Scientist: What is the target, and where does the binder sit?

Colleague: The target is the delta subunit of Helicobacter ATP synthase. A helical minibinder covers a largely hydrophobic site formed by helices and strands toward its C-terminus. Every structure and binding outcome here is computed, with nothing measured.

Scientist: The target sequence is: MQEIIIAKKYARALAACSNIEQLTEIYNVYSSLESAFTLYRFYEIINSPIVSKEDKLNLLYSLIHSLNQKLDSKSQRFLAVLAENSRLSLIPAISTELKKIIDYKRNIYLATLYSNEQISNDTLQKIKTNLEKKLHVSLEIFQEIDFHIDGIRLNVPDLGIEIVFLKNNFIKELQDFILKAF

The starting binder is: DEALEKVDDVLDNGPEDFSDEELVEILKEVQDSGFLDEHPIEAYAFGIVIAVKYRGDENREEFAELLEEFKEEN

Folding the sequences together gives this model.
Amino acid sequence: MQEIIIAKKYARALAACSNIEQLTEIYNVYSSLESAFTLYRFYEIINSPIVSKEDKLNLLYSLIHSLNQKLDSKSQRFLAVLAENSRLSLIPAISTELKKIIDYKRNIYLATLYSNEQISNDTLQKIKTNLEKKLHVSLEIFQEIDFHIDGIRLNVPDLGIEIVFLKNNFIKELQDFILKAF
Amino acid sequence: DEALEKVDDVLDNGPEDFSDEELVEILKEVQDSGFLDEHPIEAYAFGIVIAVKYRGDENREEFAELLEEFKEEN
Repeated sequence: MQEIIIAKKYARALAACSNIEQLTEIYNVYSSLESAFTLYRFYEIINSPIVSKEDKLNLLYSLIHSLNQKLDSKSQRFLAVLAENSRLSLIPAISTELKKIIDYKRNIYLATLYSNEQISNDTLQKIKTNLEKKLHVSLEIFQEIDFHIDGIRLNVPDLGIEIVFLKNNFIKELQDFILKAF
Repeated sequence: DEALEKVDDVLDNGPEDFSDEELVEILKEVQDSGFLDEHPIEAYAFGIVIAVKYRGDENREEFAELLEEFKEEN
């Protein structure tokens, strides 16, 4: 809980001083480091009071280099700030918050499509393209399989869209949806 | 299946290239022809696309009236 709030603050600080391209590059680096934080030895070193802050930073710089990634000097100084505050272990959480900021700036909305069977990629792409064109957004559509539904449900919560079609009331449900207030 | 071809044509080209009457006729065929039993996913994809087309549209009430008129004629 507290760590999420702190991670949001660091992500917002990076966003305040970075354009979208710079922020995307920082995100790419931070996301590439996430798997290292799942390793017990790496996690222990990063959190160890015996390992100096400079040694922790050098470990991170070496890992970034071995992954063929680079950080500009501003981003390197930001890592140093995290190290000074003993917050290097927040890098995965900061990565998550950076993605949220980037998606918002790029007008990308999350949609979930629920159905009782796998929908082909071709059909999903047709839905995606038509909705993006009409709504003037970018959509990232996730498919969820629910074997108990005899119909389909599309949810785009940040746009206030929920569409439900059940087999028995197809036309009625369409009429009800289009006639409702915004 | 001629209804499937019409549905696919709308999904491929977008519903904006079709008149309200054309879209209602296709919806009627989807409901009346057993299409929902044979091609439920295509029907639902079509319904989602139409629903979003008319969401907040100033002509949405006229479209709903066209849908009601076709239902009563059958």

The binder has 74 residues, so any higher number belongs to the target. What happens with L11->I/G47->L/I48->F/A64->I?

Colleague: L11 touches K126 and N130, G47 grazes F165 and F170, I48 nestles among L131, I152, L154, I163 and F165, and A64 meets Q175 and L179. Predicted binding is much weaker. F48 trades L131 for L113 and I127, and L47 presses against F170, which L27 and V30 lose. Crowding is plausible, though no single edit can be blamed.

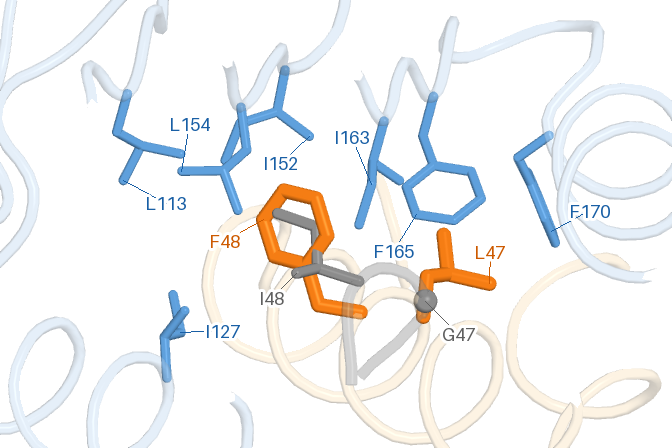
Binder edits I48->F/G47->L, with old side chains gray, new ones orange, and target residues including I152, F165 and F170 blue. Dashes in these pictures mark polar contacts in a single prediction; only those that persist from model to model count as bonds in the text.

Scientist: Back on the starting design, what about L11->F/P40->M?

Colleague: L11 rests against K126, and P40 just brushes E117. The modelled interaction gets weaker. F11 keeps the leucine's contacts, M40 finds no steady partner, and the salt bridge to K126 passes from D12 to D8. These changes don't clearly explain the loss.

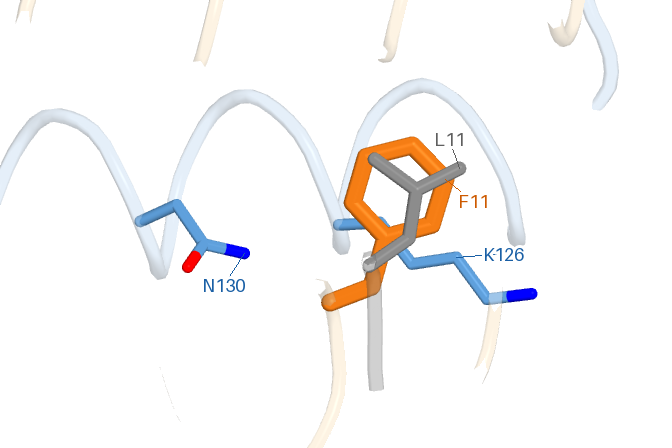
L11->F beside target K126 and N130.

Scientist: And L27->S/A45->V?

Colleague: L27 lies against F170, I171 and L174, and A45 against I127. This pair is predicted to destabilize the complex greatly. V45 adds T123, but S27 hardly reaches the leucine's partners, and Y44 loses F170. Serine is probably too small and polar for that hydrophobic patch.

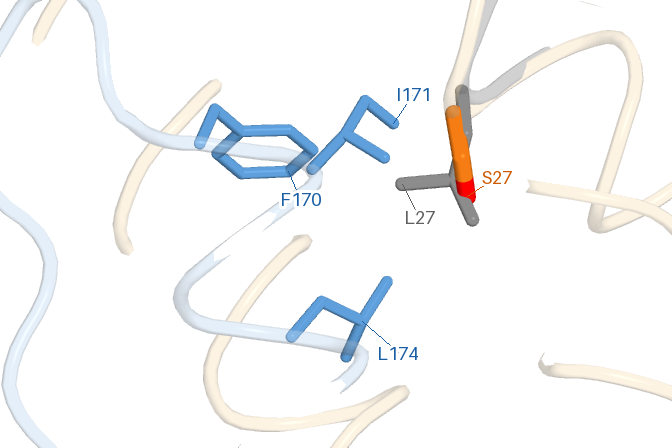
L27->S with target F170, I171 and L174.

Scientist: How does V30->L/I50->V/Y54->N/R60->H fare?

Colleague: V30 touches F170, I50 touches L174, and Y54 touches I178. R60 lies along I178 and F182, hydrogen bonding to the I178 backbone. Predicted binding is far weaker. V50 and N54 stay in contact, but L30 loses F170 and H60 only skims I178. Histidine may lack the reach for that hydrogen bond.

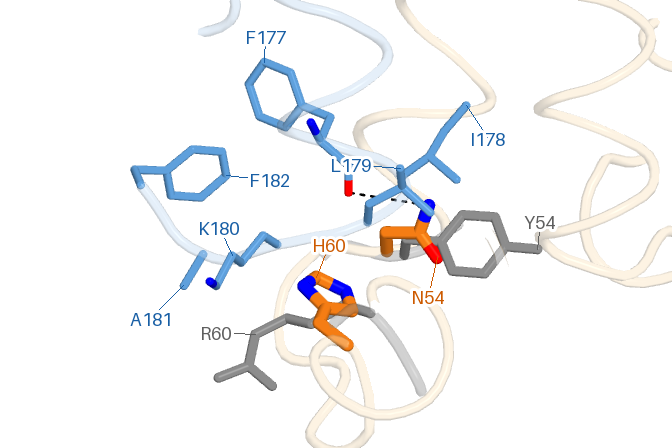
R60->H/Y54->N with target residues F177 through F182.

Scientist: What comes of N13->Q/Y44->E/G47->S/A51->Q?

Colleague: N13 and G47 make only glancing contacts. Y44 covers G151, I152, F165 and F170, while A51 meets I163 and F177. The modelled interaction gets much weaker. The binder cannot be placed reliably, so its new contacts are unknown. Burying charged and polar groups against hydrophobic residues is a likely cost.

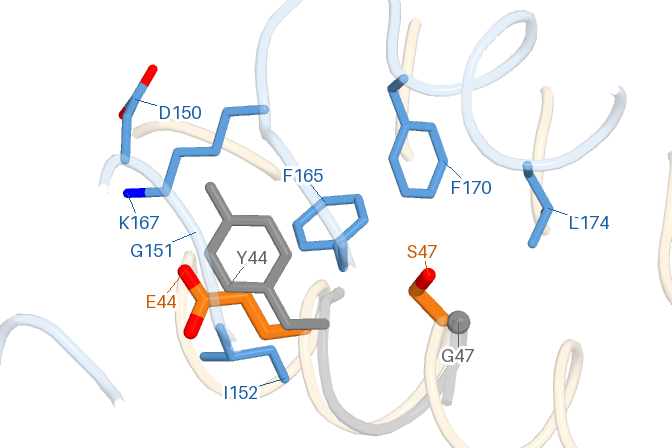
Y44->E/G47->S with target I152, F165 and F170.

Scientist: What about D12->E/F63->T?

Colleague: D12 forms a salt bridge with K126, and F63 leans on I178. Here predicted binding is much weaker. E12 keeps the bridge, but the binder shifts: T63 meets L159, L27 and V30 leave F170, and Y44 leaves F165. The aromatic ring may have helped seat the binder.

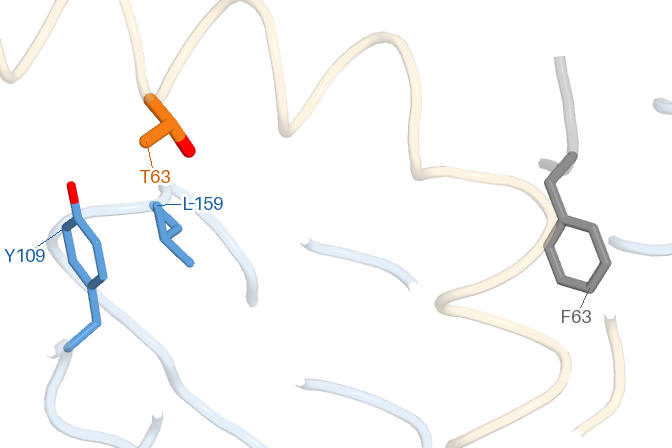
F63->T near target Y109 and L159, with the old binder overlaid on the new pose.

Scientist: And the candidate with I48->V/R60->A?

Colleague: I48 sits in its hydrophobic pocket, and R60 holds the I178 backbone. The edits are predicted to destabilize the complex substantially. V48 no longer reaches I152 or L154, and A60 loses the hydrogen bond. Either shortened side chain could be responsible.

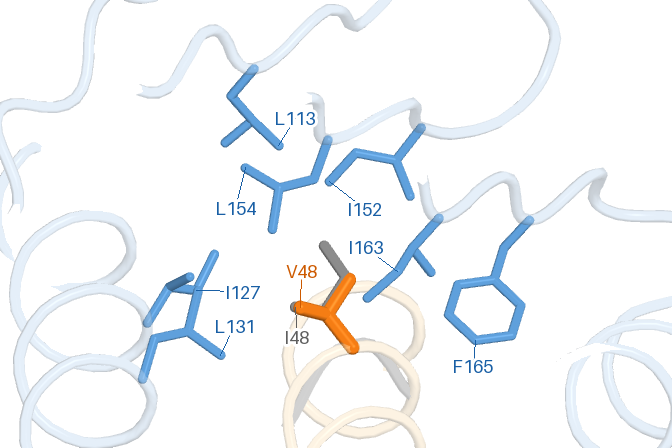
I48->V among target L131, I152, L154, I163 and F165.

Scientist: What does L36->T/D37->N/I41->E/E61->Q do?

Colleague: L36 touches F170, D37 pairs with K167, I41 meets E117 and I119, and E61 grazes L179. Predicted binding is about the same, so the start remains the running best. T36 moves to K167, N37 loses the salt bridge, and E41 hydrogen bonds to S120 and T123. Gains and losses may cancel.

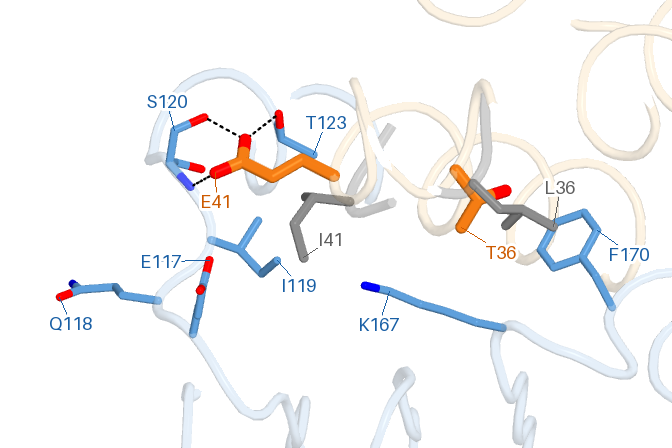
I41->E/L36->T with target I119, S120, T123, K167 and F170.

Scientist: How about L11->M/L27->D?

Colleague: L11 contacts K126 and N130, and L27 covers the F170 patch. The modelled interaction gets weaker. M11 keeps its partners, but D27 makes little contact, and A51 and R55 lose some of theirs. A carboxylate probably suits this nonpolar surface poorly.

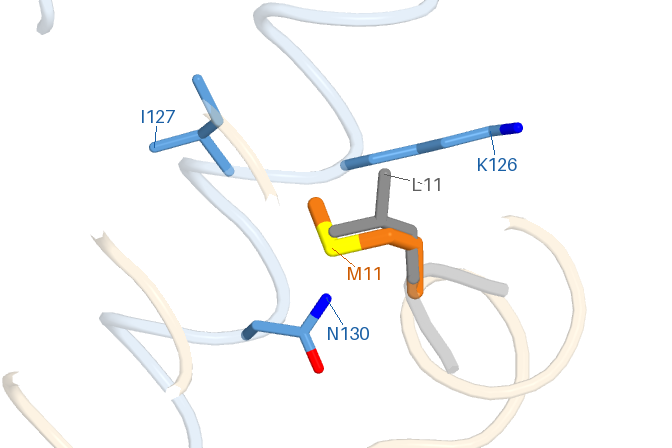
L11->M beside target K126, I127 and N130.

Scientist: What happens with E16->D/R60->E?

Colleague: E16 brushes K133 and K134 from a loop, while R60 engages I178 and F182. Predicted binding is far weaker. D16 gains a salt bridge to K134, but E60 has no stable contact and K53 loses its hydrogen bond to K134. Glutamate cannot donate arginine's hydrogen bond, which may contribute.

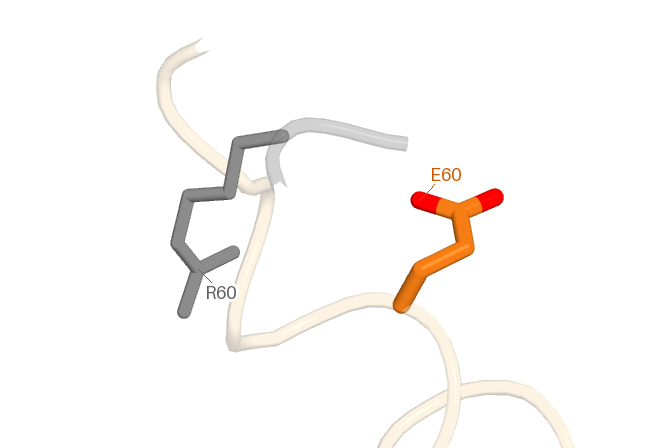
R60->E, with the old binder overlaid on the new pose and no target residue near enough to draw.

Scientist: And E16->N/I48->L?

Colleague: E16 only skirts those lysines, whereas I48 is surrounded by hydrophobic partners. This candidate is predicted to destabilize the complex. N16 has no steady partner, and L48 gains I127 but loses L131 and I152. Leucine matches isoleucine in size, so shape seems to matter too.

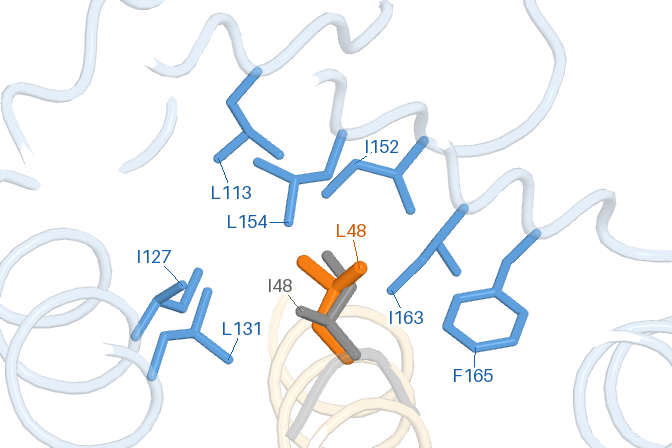
I48->L among target I127, L131, I152, L154 and F165.

Scientist: What about D1->S/N13->K/F70->L/K71->R?

Colleague: D1 and F70 have no steady target contact, N13 grazes K133, and K71 grazes I171 and Q175. The modelled interaction gets stronger, making this the running best. L70 now rests on I171, and R71 on I171 and K172, while S1 and K13 gain nothing. Broader coverage of that target helix is the likely reason, though no edit is isolated.

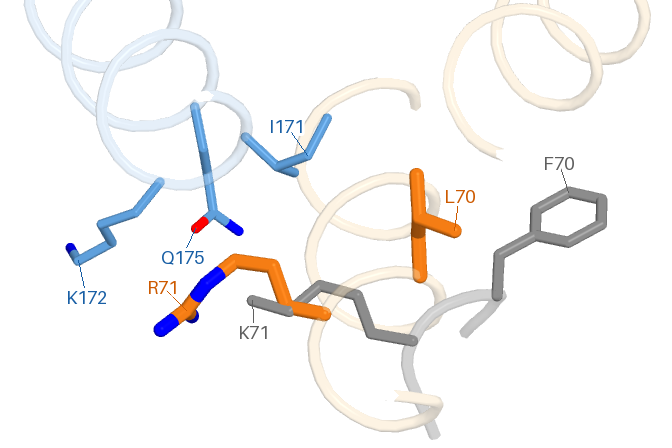
K71->R/F70->L with target I171, K172 and Q175.

Scientist: With those carried forward, what does L27->M/A51->I/K53->Q/R60->W do?

Colleague: L27 covers F170, I171 and L174, A51 meets I163 and F177, the K53 backbone hydrogen bonds to K134, and R60 touches I178. Predicted binding is much weaker. Q53 keeps the bond, but M27 retains only L174, I51 trades F177 for F165, and W60 has no lasting contact. Hydrophobic bulk apparently cannot substitute for fit.

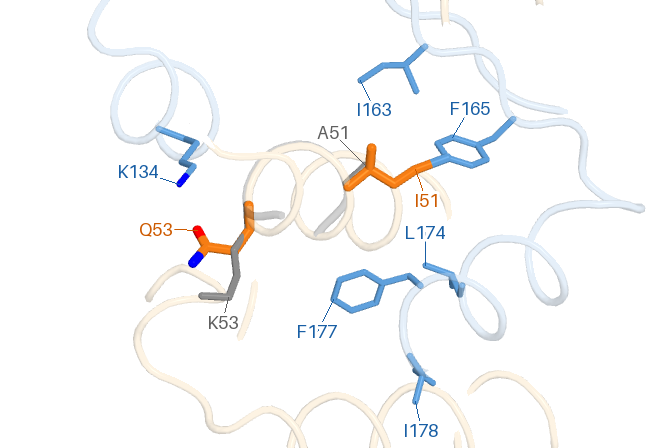
A51->I/K53->Q with target K134, I163, F165 and F177.

Scientist: And G34->D/K53->A on the running best?

Colleague: G34 has no steady partner, and K53 bonds to K134 through its backbone. The pair is predicted to stabilize the complex, and both edits are kept. D34 stays off the target and A53 preserves the bond. Elsewhere, E16 forms a salt bridge with K133, L36 meets K167, and Y44 hydrogen bonds to the K167 backbone. Removing a positive charge near target lysines may help, as might replacing a flexible glycine in a helix.

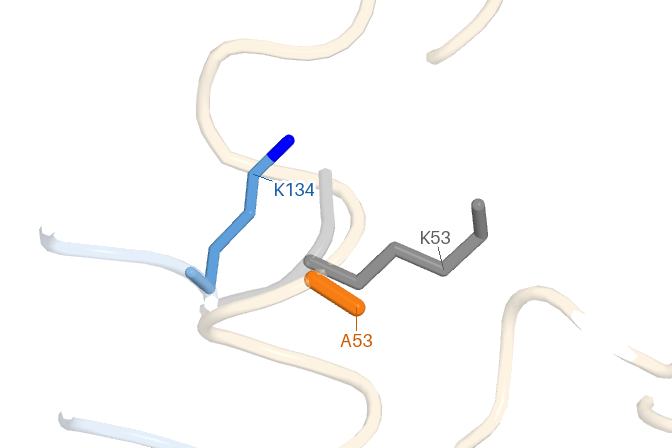
K53->A beside target K134.

Scientist: From there, how does D37->E/A45->S/R55->M/A64->L fare?

Colleague: D37 pairs with K167, A45 touches I127, R55 lies along F177 and F182, and A64 meets I178 and L179 while its backbone bonds to Q175. The modelled interaction gets weaker. E37 and S45 keep their partners, and M55 exchanges F182 for I161 and A181. L64 lacks the Q175 hydrogen bond, and L36 and Y44 lose K167. Those losses may outweigh the added hydrophobic contact.

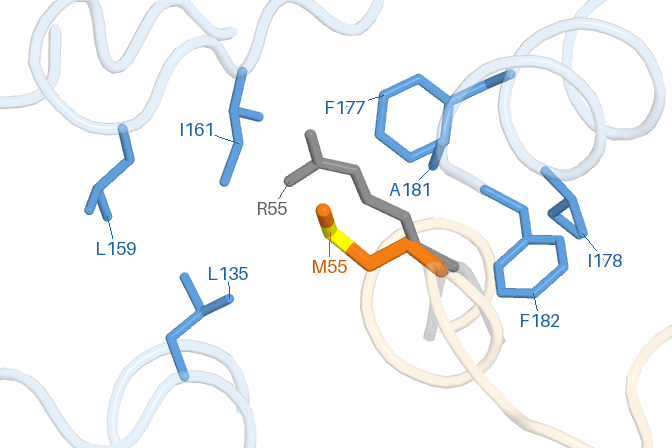
R55->M with target I161, F177, A181 and F182.

Scientist: Which design is best overall?

Colleague: The one carrying D1->S/N13->K/G34->D/K53->A/F70->L/K71->R, whose predicted binding is much stronger than the start's. Its sequence is: SEALEKVDDVLDKGPEDFSDEELVEILKEVQDSDFLDEHPIEAYAFGIVIAVAYRGDENREEFAELLEELREEN

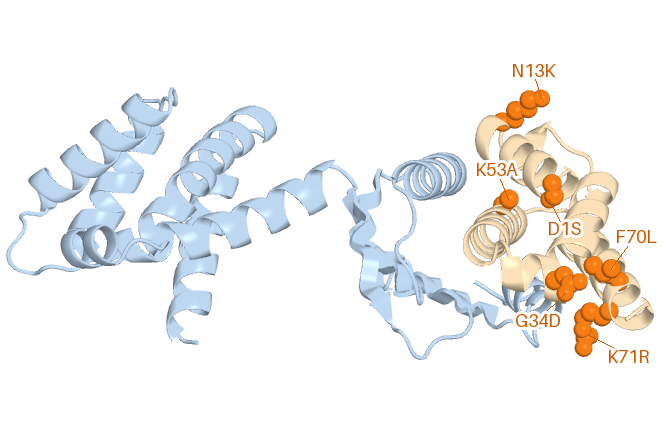
The final complex, with the target pale blue, the binder pale orange, and side chains that differ from the start as orange spheres.

Scientist: So what does this target want from a binder?

Colleague: The predictions favor a closely fitted hydrophobic core: aromatic Y44 over F165 and F170, isoleucine at 48 between L131 and the target's strands, small residues at 47 and 51, and L27 on the F170 patch. Around I178 they favor aromatic F63 and the long hydrogen bond donor R60, with L70 and R71 extending coverage to I171 and K172. Acidic D12, E16 and D37 pair with target lysines, and alanine suffices at 53, where the backbone makes the contact.

They disfavor polar groups or extra bulk in the core, reshaping I48, and replacing R60, while positions 36, 37 and 41 appear more tolerant. Because the edits always come in groups, each preference at a single position remains an inference.